# Designing a minibinder for a DUF4296 protein

The target is a DUF4296 domain-containing protein from Phaeodactylibacter sp.

Target sequence: MHKWFLGFFVLLFLTIAACKPRPARLPIEEKQLISVLIDVHVAEAAVQGLRGHTKDSIINLYYEQICQIHGLERATFESAMESLREDPVRLEKLYNEVMKEMERREAAQE

Starting binder: MKKKKSIRELLKIVEKEDPDEVKENLKNAKEFIKVFKEFLKIIKKDPEKAEKLLKRLLKMAAEDGSYFMEFFVEKPPKQ

Predicted structure:
């Protein structure tokens, strides 16, 4: 196992968050981003069994469709994710809301 | 309408339209999110445990890579 390789990426992630001022605001509304992230994670799970060109084509199609469904430019989504990478406390709080929304949707389906 | 249909229709194409597989994808998505949240929560407190969770996340994201994880870590080069 390349321990220092993984440790390097973890340290880089922490260093960016610690050295920069808190990002201003995301270029996307939080409620919209929560819905987008639910769809993203479902799509990622759906392609886990695919490989090669088929996986690449389908996951890119999913990301295009997710952005299109939510009226969101892909570049805007990517910019939001880059900002959240710099702020893991904010990202963890966002994912608390993502989980709450997923649970709410599941309860509504039962 | 000119718009494409929902992501649910695309999942049916890929997953053979099996309702149990749609439920499985939702379950797997939730499990990934649980591990990702724990990783974010402990990354400053326990770097060794954070490293183990990161390895688990990369394994859950599959061998051929994950578009989502590329926002946070660089994909290792293939041998």
């Amino acid at each position: 196992m390349h321990k220092w390789f993984l440790g390097f990426f973890v340290l880089l992630f922490l260093t960016i968050a610690a050295c920069k001022p808190r990002p201003a605001r995301l270029p996307i509304e939080e409620k919209q981003l929560i819905s987008v992230l639910i769809d993203v994670h479902v799509a990622e799970a759906a392609v886990q069994g695919l490989r090669g060109h088929t996986k690449d084509s389908i996951i890119n199609l999913y990301y295009e469709q997710i952005c299109q469904i939510h009226g969101l430019e892909r570049a805007t989504f990517e910019s939001a994710m880059e900002s959240l990478r710099e702020d893991p406390v904010r990202l963890e709080k966002l994912y608390n809301e993502v989980m709450k929304e997923m649970e709410r949707r599941e309860a509504a389906q039962e | 309408m000119k718009k494409k249909k929902s992501i649910r229709e695309l999942l049916k194409i890929v997953e053979k339209e099996d309702p149990d597989e749609v439920k499985e994808n939702l379950k797997n998505a939730k499990e990934f999110i649980k591990v990702f949240k724990e990783f974010l929560k402990i990354i400053k407190k326990d770097p060794e445990k954070a490293e183990k969770l990161l390895k688990r996340l990369l394994k859950m994201a599959a061998e051929d890579g994950s578009y989502f994880m590329e926002f946070f870590v660089e994909k290792p080069p293939k041998q």

All structures and binding effects described here are computed predictions, not measurements.

## Helix 2 and the loop before helix 4

How do A to Q at position 29 and D to S at position 64 affect the binder's recognition of the target? Predicted recognition looks essentially the same, so the starting design remains the reference, the best design so far. Binder A29 rests against target H41 and V42, whereas the longer, polar glutamine hydrogen-bonds to H41 and touches target A45. Serine gives up aspartate's hydrogen bond to the target's G52 backbone but meets target Q48 and K55. These exchanges may balance.

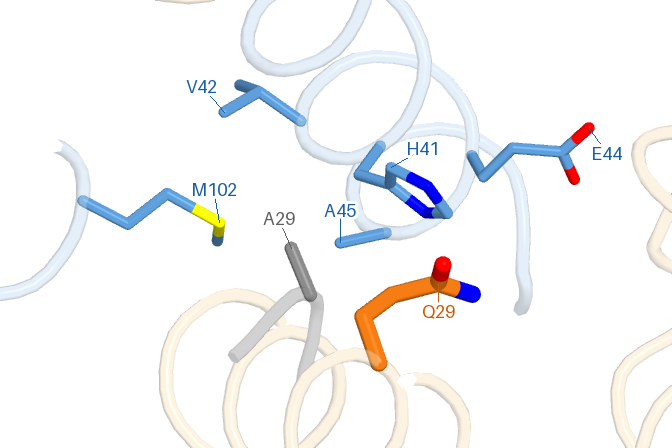
A to Q at position 29, with the old side chain gray, the new one orange, and target H41, V42 and A45 blue. Throughout, dashed lines are the polar contacts of just the one model drawn; the discussion ignores those that don't recur across predictions.

Is the variant with F to R at position 36 and I to V at position 43 a gain, a loss or neutral for binding? A large predicted loss. In the reference, binder F36 lies against target L91 and Y95, and binder I43 against target V10 and F13. The variant cannot be placed reliably, so its contacts are unknown. Forcing a charge into a hydrophobic patch is a plausible cause.

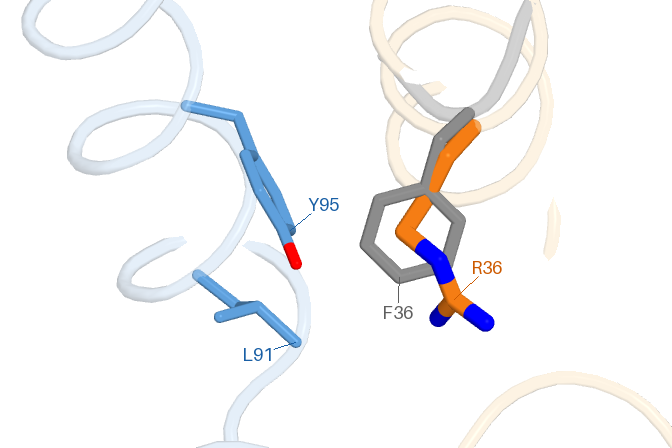
F to R at position 36, beside target L91 and Y95.

Do K to E at position 30 and E to K at position 74 weaken or strengthen binding? Neither; predicted binding is steady. Binder K30 forms a salt bridge with target E106, while glutamate puts like charges together there, though it still touches target M102. Lysine at 74 loses glutamate's contact with target F9. The salt bridge therefore seems dispensable.

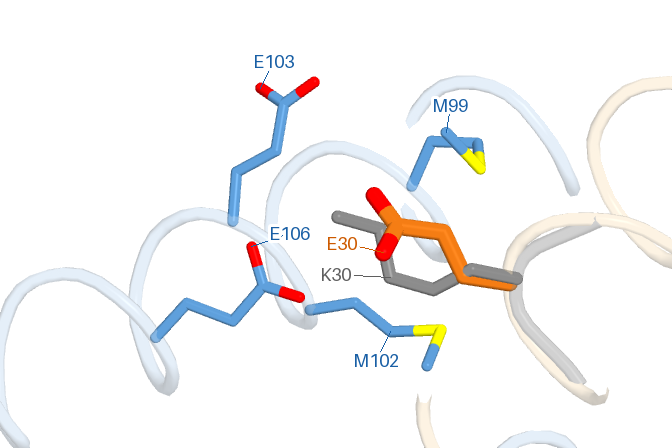
K to E at position 30, near target M99, M102 and E106.

How would you characterise A to R at position 29 with L to F at position 54? Neutral: modelled binding is about the same, although the binder shifts. Arginine leaves alanine's contact with target V42, hydrogen-bonds to target H41 and stretches along the target's E44 and A45. Binder L54 only grazes target L6, whereas phenylalanine meets target V10. Position 29 appears to accept long polar side chains without clear benefit.

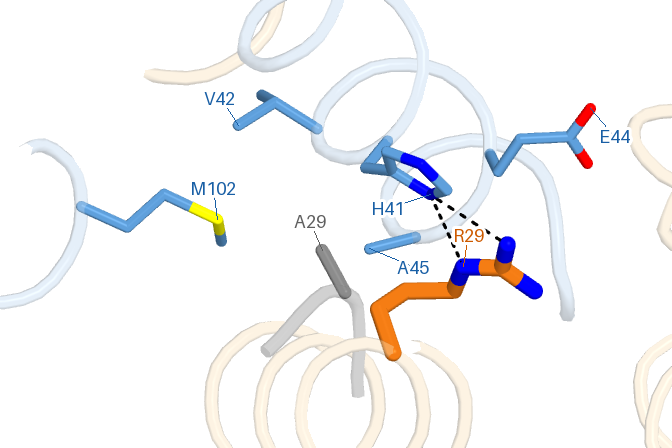
A to R at position 29, with target H41, E44 and A45.

What affinity change is expected from N to V at position 25 and G to E at position 65? None to speak of. Valine keeps asparagine's contacts with target A45 and A46 and adds target V42. Glutamate loses glycine's backbone hydrogen bond to target K55 and approaches the similarly charged target D56. Better hydrophobic packing may offset a poorer loop fit.

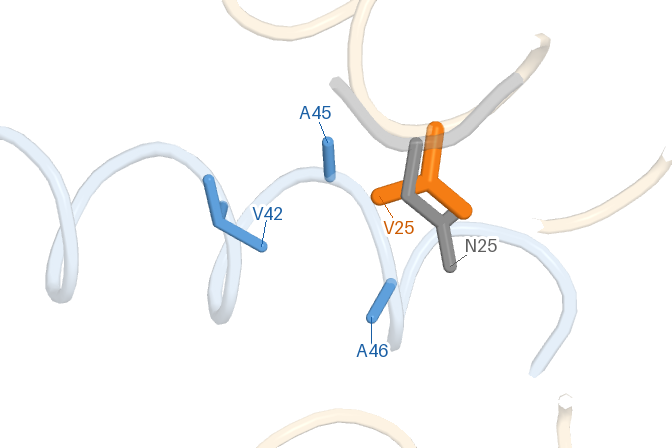
N to V at position 25, facing target V42, A45 and A46.

## The hydrophobic face and target Y95

What happens to recognition with E to Q at position 15 and F to M at position 36? The prediction hardly moves. Neither residue at 15 holds a target contact. Methionine keeps phenylalanine's contact with target Y95 but loses target L91, while binder L40 also reaches Y95. Set beside the arginine variant, this suggests that position 36 needs hydrophobic character more than a ring.

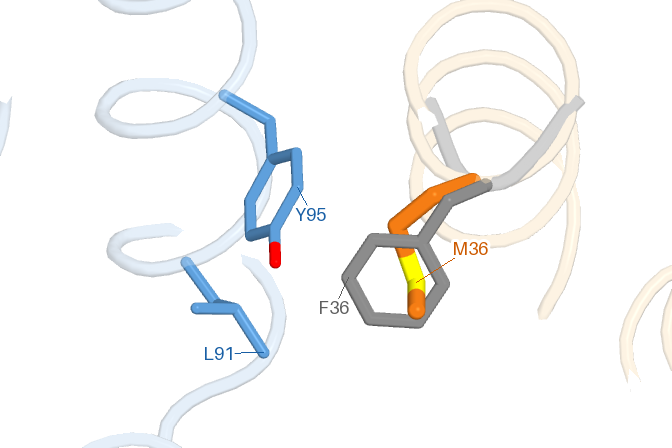
F to M at position 36, beside target L91 and Y95.

Would you label L to F at position 10 with F to I at position 68 a gain, a loss or neutral? Neutral, by prediction. Position 10 moves from target L61 and Y62 to target I66 and I69. Isoleucine at 68 retains target H41 and E44 and adds target V40, but no longer reaches the target's Y63, M81 or Y95. Binder F72 picks up Y95, perhaps compensating.

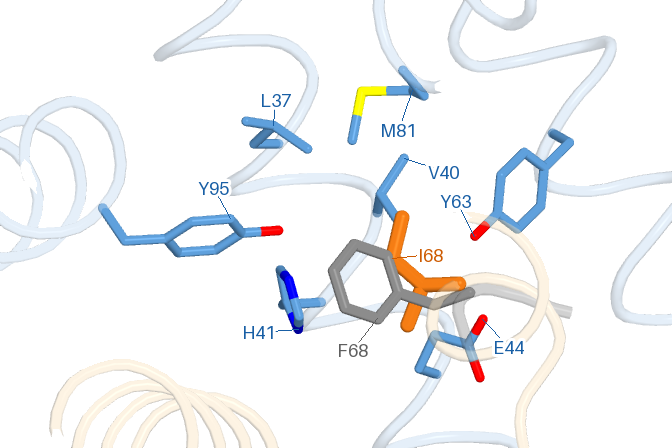
F to I at position 68, among target V40, H41, E44, M81 and Y95.

Is binding stronger or weaker with I to V at position 43 and K to F at position 55? Neither; computed binding holds level. Valine trades isoleucine's contacts with target V10 and F13 for target P88. Binder K55 touches target L6, but phenylalanine finds no lasting partner. These contacts near the target's N terminus seem to matter little.

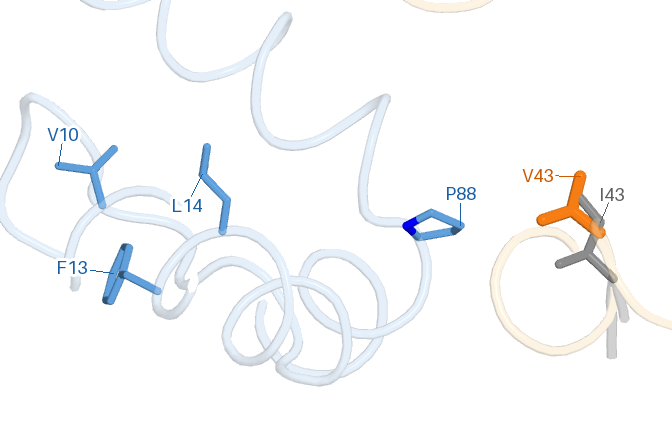
I to V at position 43, with target V10, F13 and P88.

What is the effect of E to Q at position 15 with K to I at position 37? Favourable: predicted binding improves, and this variant becomes the reference. Isoleucine drops lysine's hydrogen bond to target N96 but stays against target Y95, whose ring may suit a nonpolar neighbour. Binder Q15 now brushes target Q65; nearby, binder V14 meets target Q65 and I66, and binder K16 forms a salt bridge with target D39. Glutamine's earlier neutral showing points toward isoleucine, but neither substitution is tested alone.

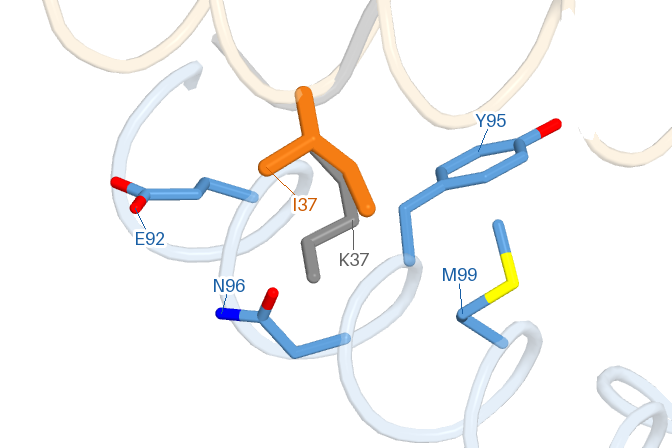
K to I at position 37, near target Y95 and N96.

## The loop, helix 4 and the flanks of helix 2

What is the expected affinity change for R to D at position 8 with E to K at position 63? A decrease. Neither position holds a target contact before or after, so direct contacts do not explain it. Elsewhere, binder L10 loses target I58 and binder V14 loses target I66, hinting that the charge reversals disturb helix 1 indirectly.

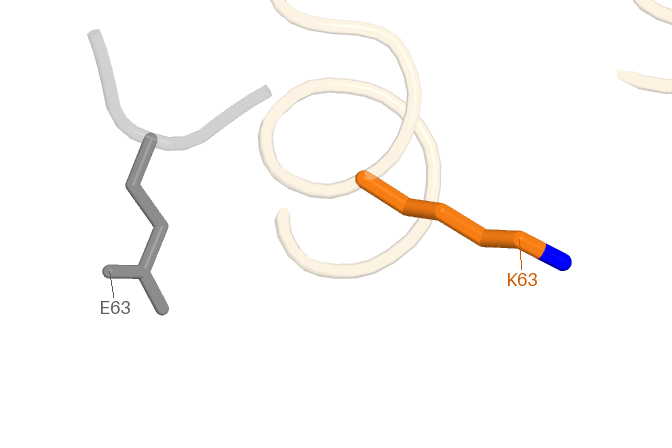
E to K at position 63, with the old binder laid onto the new pose and no target residue close enough to draw.

How does recognition respond to I to M at position 43 and D to Y at position 64? It is predicted to suffer. Methionine settles against target P88, which isoleucine only grazes. Tyrosine leans on target Q48 in place of aspartate's hydrogen bond to target G52, and binder G65 loses its backbone bond to target K55. Since serine at 64 is tolerated, bulk in this loop may be the difficulty.

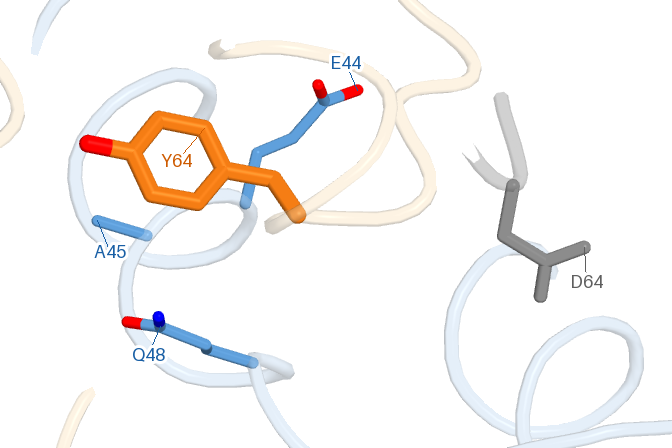
D to Y at position 64, near target E44, A45 and Q48, with the old binder laid onto the new pose.

Do I to V at position 37 and Y to S at position 67 make a gain, a loss or no difference? A computed loss. Valine still touches target Y95. Binder Y67 spans target I59, N60 and Y63 and hydrogen-bonds to N60; serine keeps only Y63 and adds a backbone bond to target E44. The binder shifts, plausibly because a small side chain cannot replace the ring's broad surface.

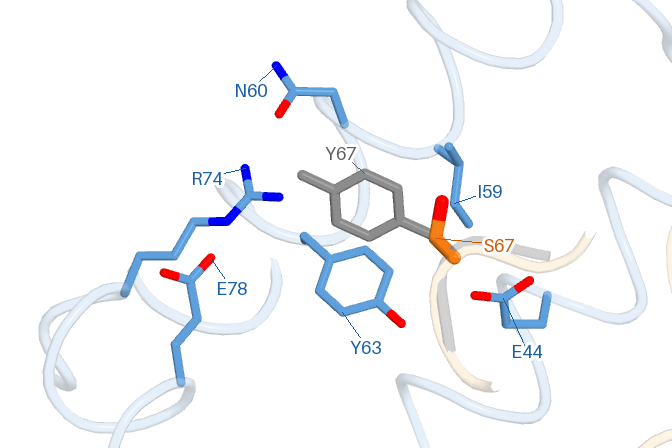
Y to S at position 67, with target E44, I59, N60 and Y63.

Do K to E at position 34 and K to R at position 55 strengthen or weaken binding? They weaken it in the prediction. Glutamate touches target M99 just as lysine does, and arginine merely skims target K3 and L6 from a previously unengaged position. Binder D64 loses its bond to target G52, but neutral variants lose that too, so the contacts offer no clear explanation.

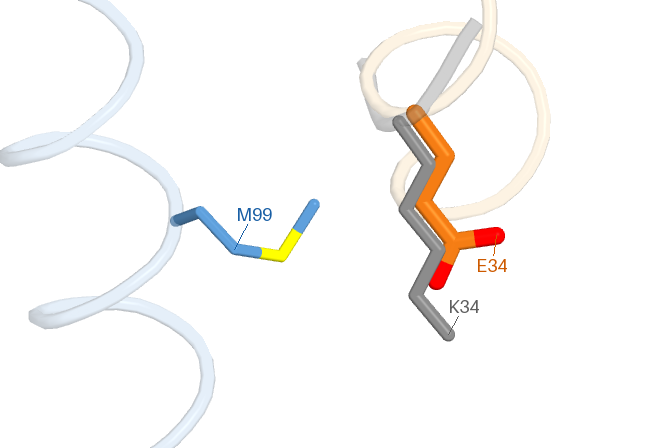
K to E at position 34, beside target M99.

How would you describe the effect of I to F at position 43 and F to V at position 71? Neutral: predicted binding is essentially unaltered. Phenylalanine at 43 makes fuller contact with target P88. Valine gives up the ring's packing against target F77, E78 and M81 and scarcely reaches target R85. The binder repositions, and new links from its D64 to target K55 and its Y67 to target E78 may compensate.

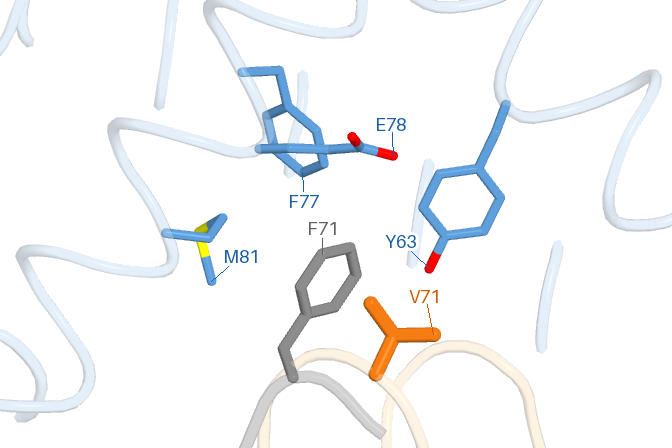
F to V at position 71, with target F77, E78 and M81.

## Around target A45 and Q48

What change in affinity is expected from N to R at position 28 and E to K at position 63? An increase, and this variant becomes the reference. Asparagine hardly reaches target A45; the longer arginine lies against it and hydrogen-bonds to both its backbone and target Q48. Position 63, previously without a partner, now puts a positive charge near target R51. That repulsion makes arginine the likelier source of the gain, though no variant isolates it.

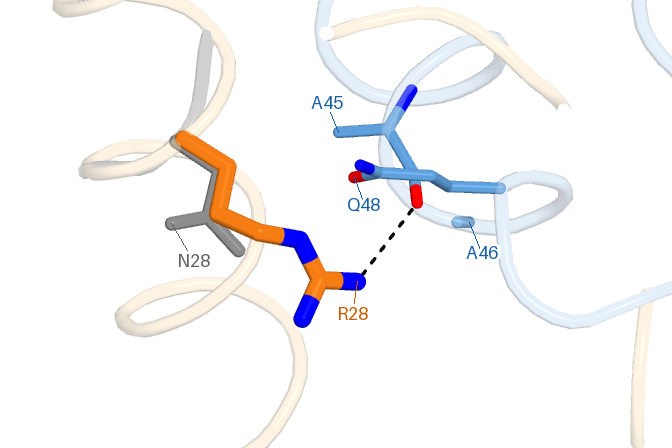
N to R at position 28, facing target A45, A46 and Q48.

How well does the binder recognise the target with N to V at position 25 and E to K at position 74? Less well, by prediction. Valine again adds target V42 to its contacts with target A45 and A46, while neither residue at 74 engages. Binder I13 loses target A46, and binder F72 loses target F77 and E78. Both substitutions appear in earlier neutral variants, so their cost may depend on the surrounding sequence.

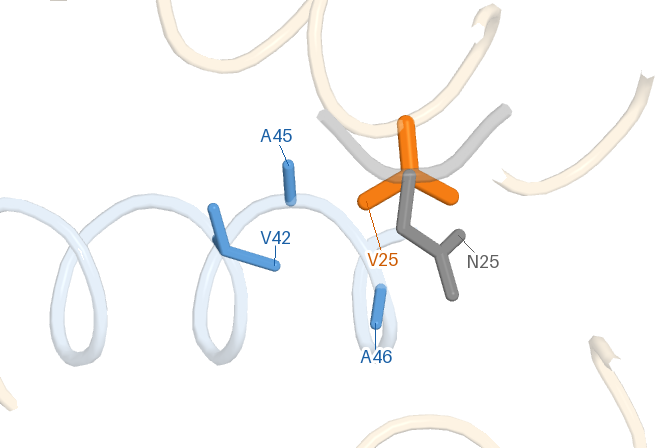
N to V at position 25, beside target V42, A45 and A46.

Is D to M at position 64 with E to K at position 74 a gain, a loss or neutral? A modelled loss. Binder D64 touches target R51, hydrogen-bonds to target G52 and forms a salt bridge with target K55. Uncharged methionine instead meets target A45 and holds K55 only through a backbone bond. Lysine at 74 gains a backbone bond to target R85, apparently too little to offset the rearranged loop.

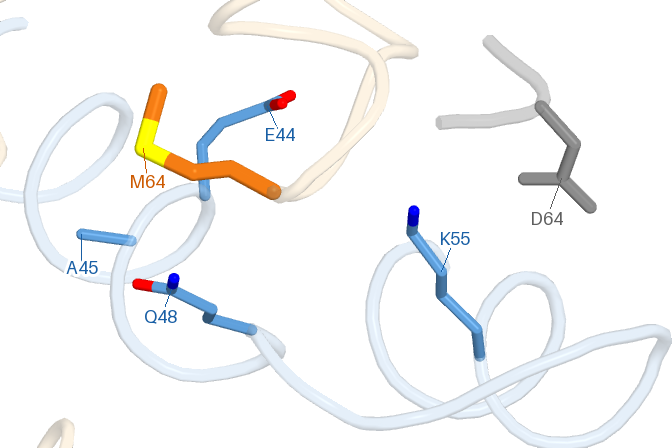
D to M at position 64, near target A45, Q48 and K55, with the old binder laid onto the new pose.

Does combining N to V at position 25 with F to L at position 71 weaken or strengthen binding? It weakens predicted binding. Valine adds target V42, and binder I13 again loses target A46. Leucine keeps phenylalanine's links to target E78 and R85 but loses target E82. Both variants carrying valine at 25 on this reference decline, which casts suspicion on it without proving it responsible.

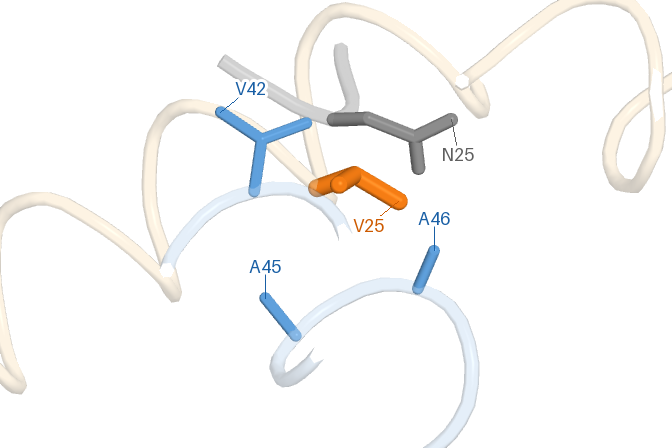
N to V at position 25, with target V42, A45 and A46.

## The whole interface

The best design carries E to Q at position 15, N to R at position 28, K to I at position 37 and E to K at position 63. It is predicted to bind far better than the starting binder, with a confidently modelled interface.

Final binder: MKKKKSIRELLKIVQKEDPDEVKENLKRAKEFIKVFIEFLKIIKKDPEKAEKLLKRLLKMAAKDGSYFMEFFVEKPPKQ

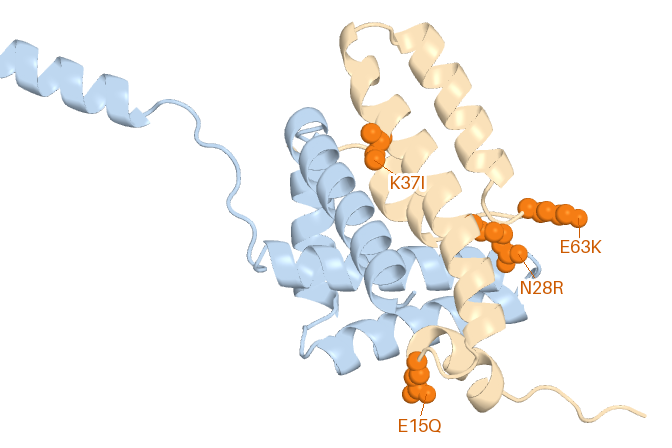
The final complex, with the target pale blue, the binder pale orange and the substituted side chains as orange spheres.

The predictions favour a hydrophobic face on helix 2, with binder I33, F36, I37 and L40 covering the target's surface around L91, Y95 and M99. They also favour a long hydrogen-bond donor at binder position 28 to reach target A45 and Q48, with asparagine kept at 25. On helix 1, nonpolar L10, L11 and V14 gather around target Y62. In the loop, a short acidic residue at 64 suits target G52 and K55. On helix 4, the predictions favour tyrosine at 67 against target I59 and Y63, while positions 68 and 71 accept smaller hydrophobic residues in some settings.

The chief thing to avoid is arginine at binder position 36, followed by bulky residues at 64 and serine at 67. Because every variant pairs two substitutions, each of these preferences remains an inference.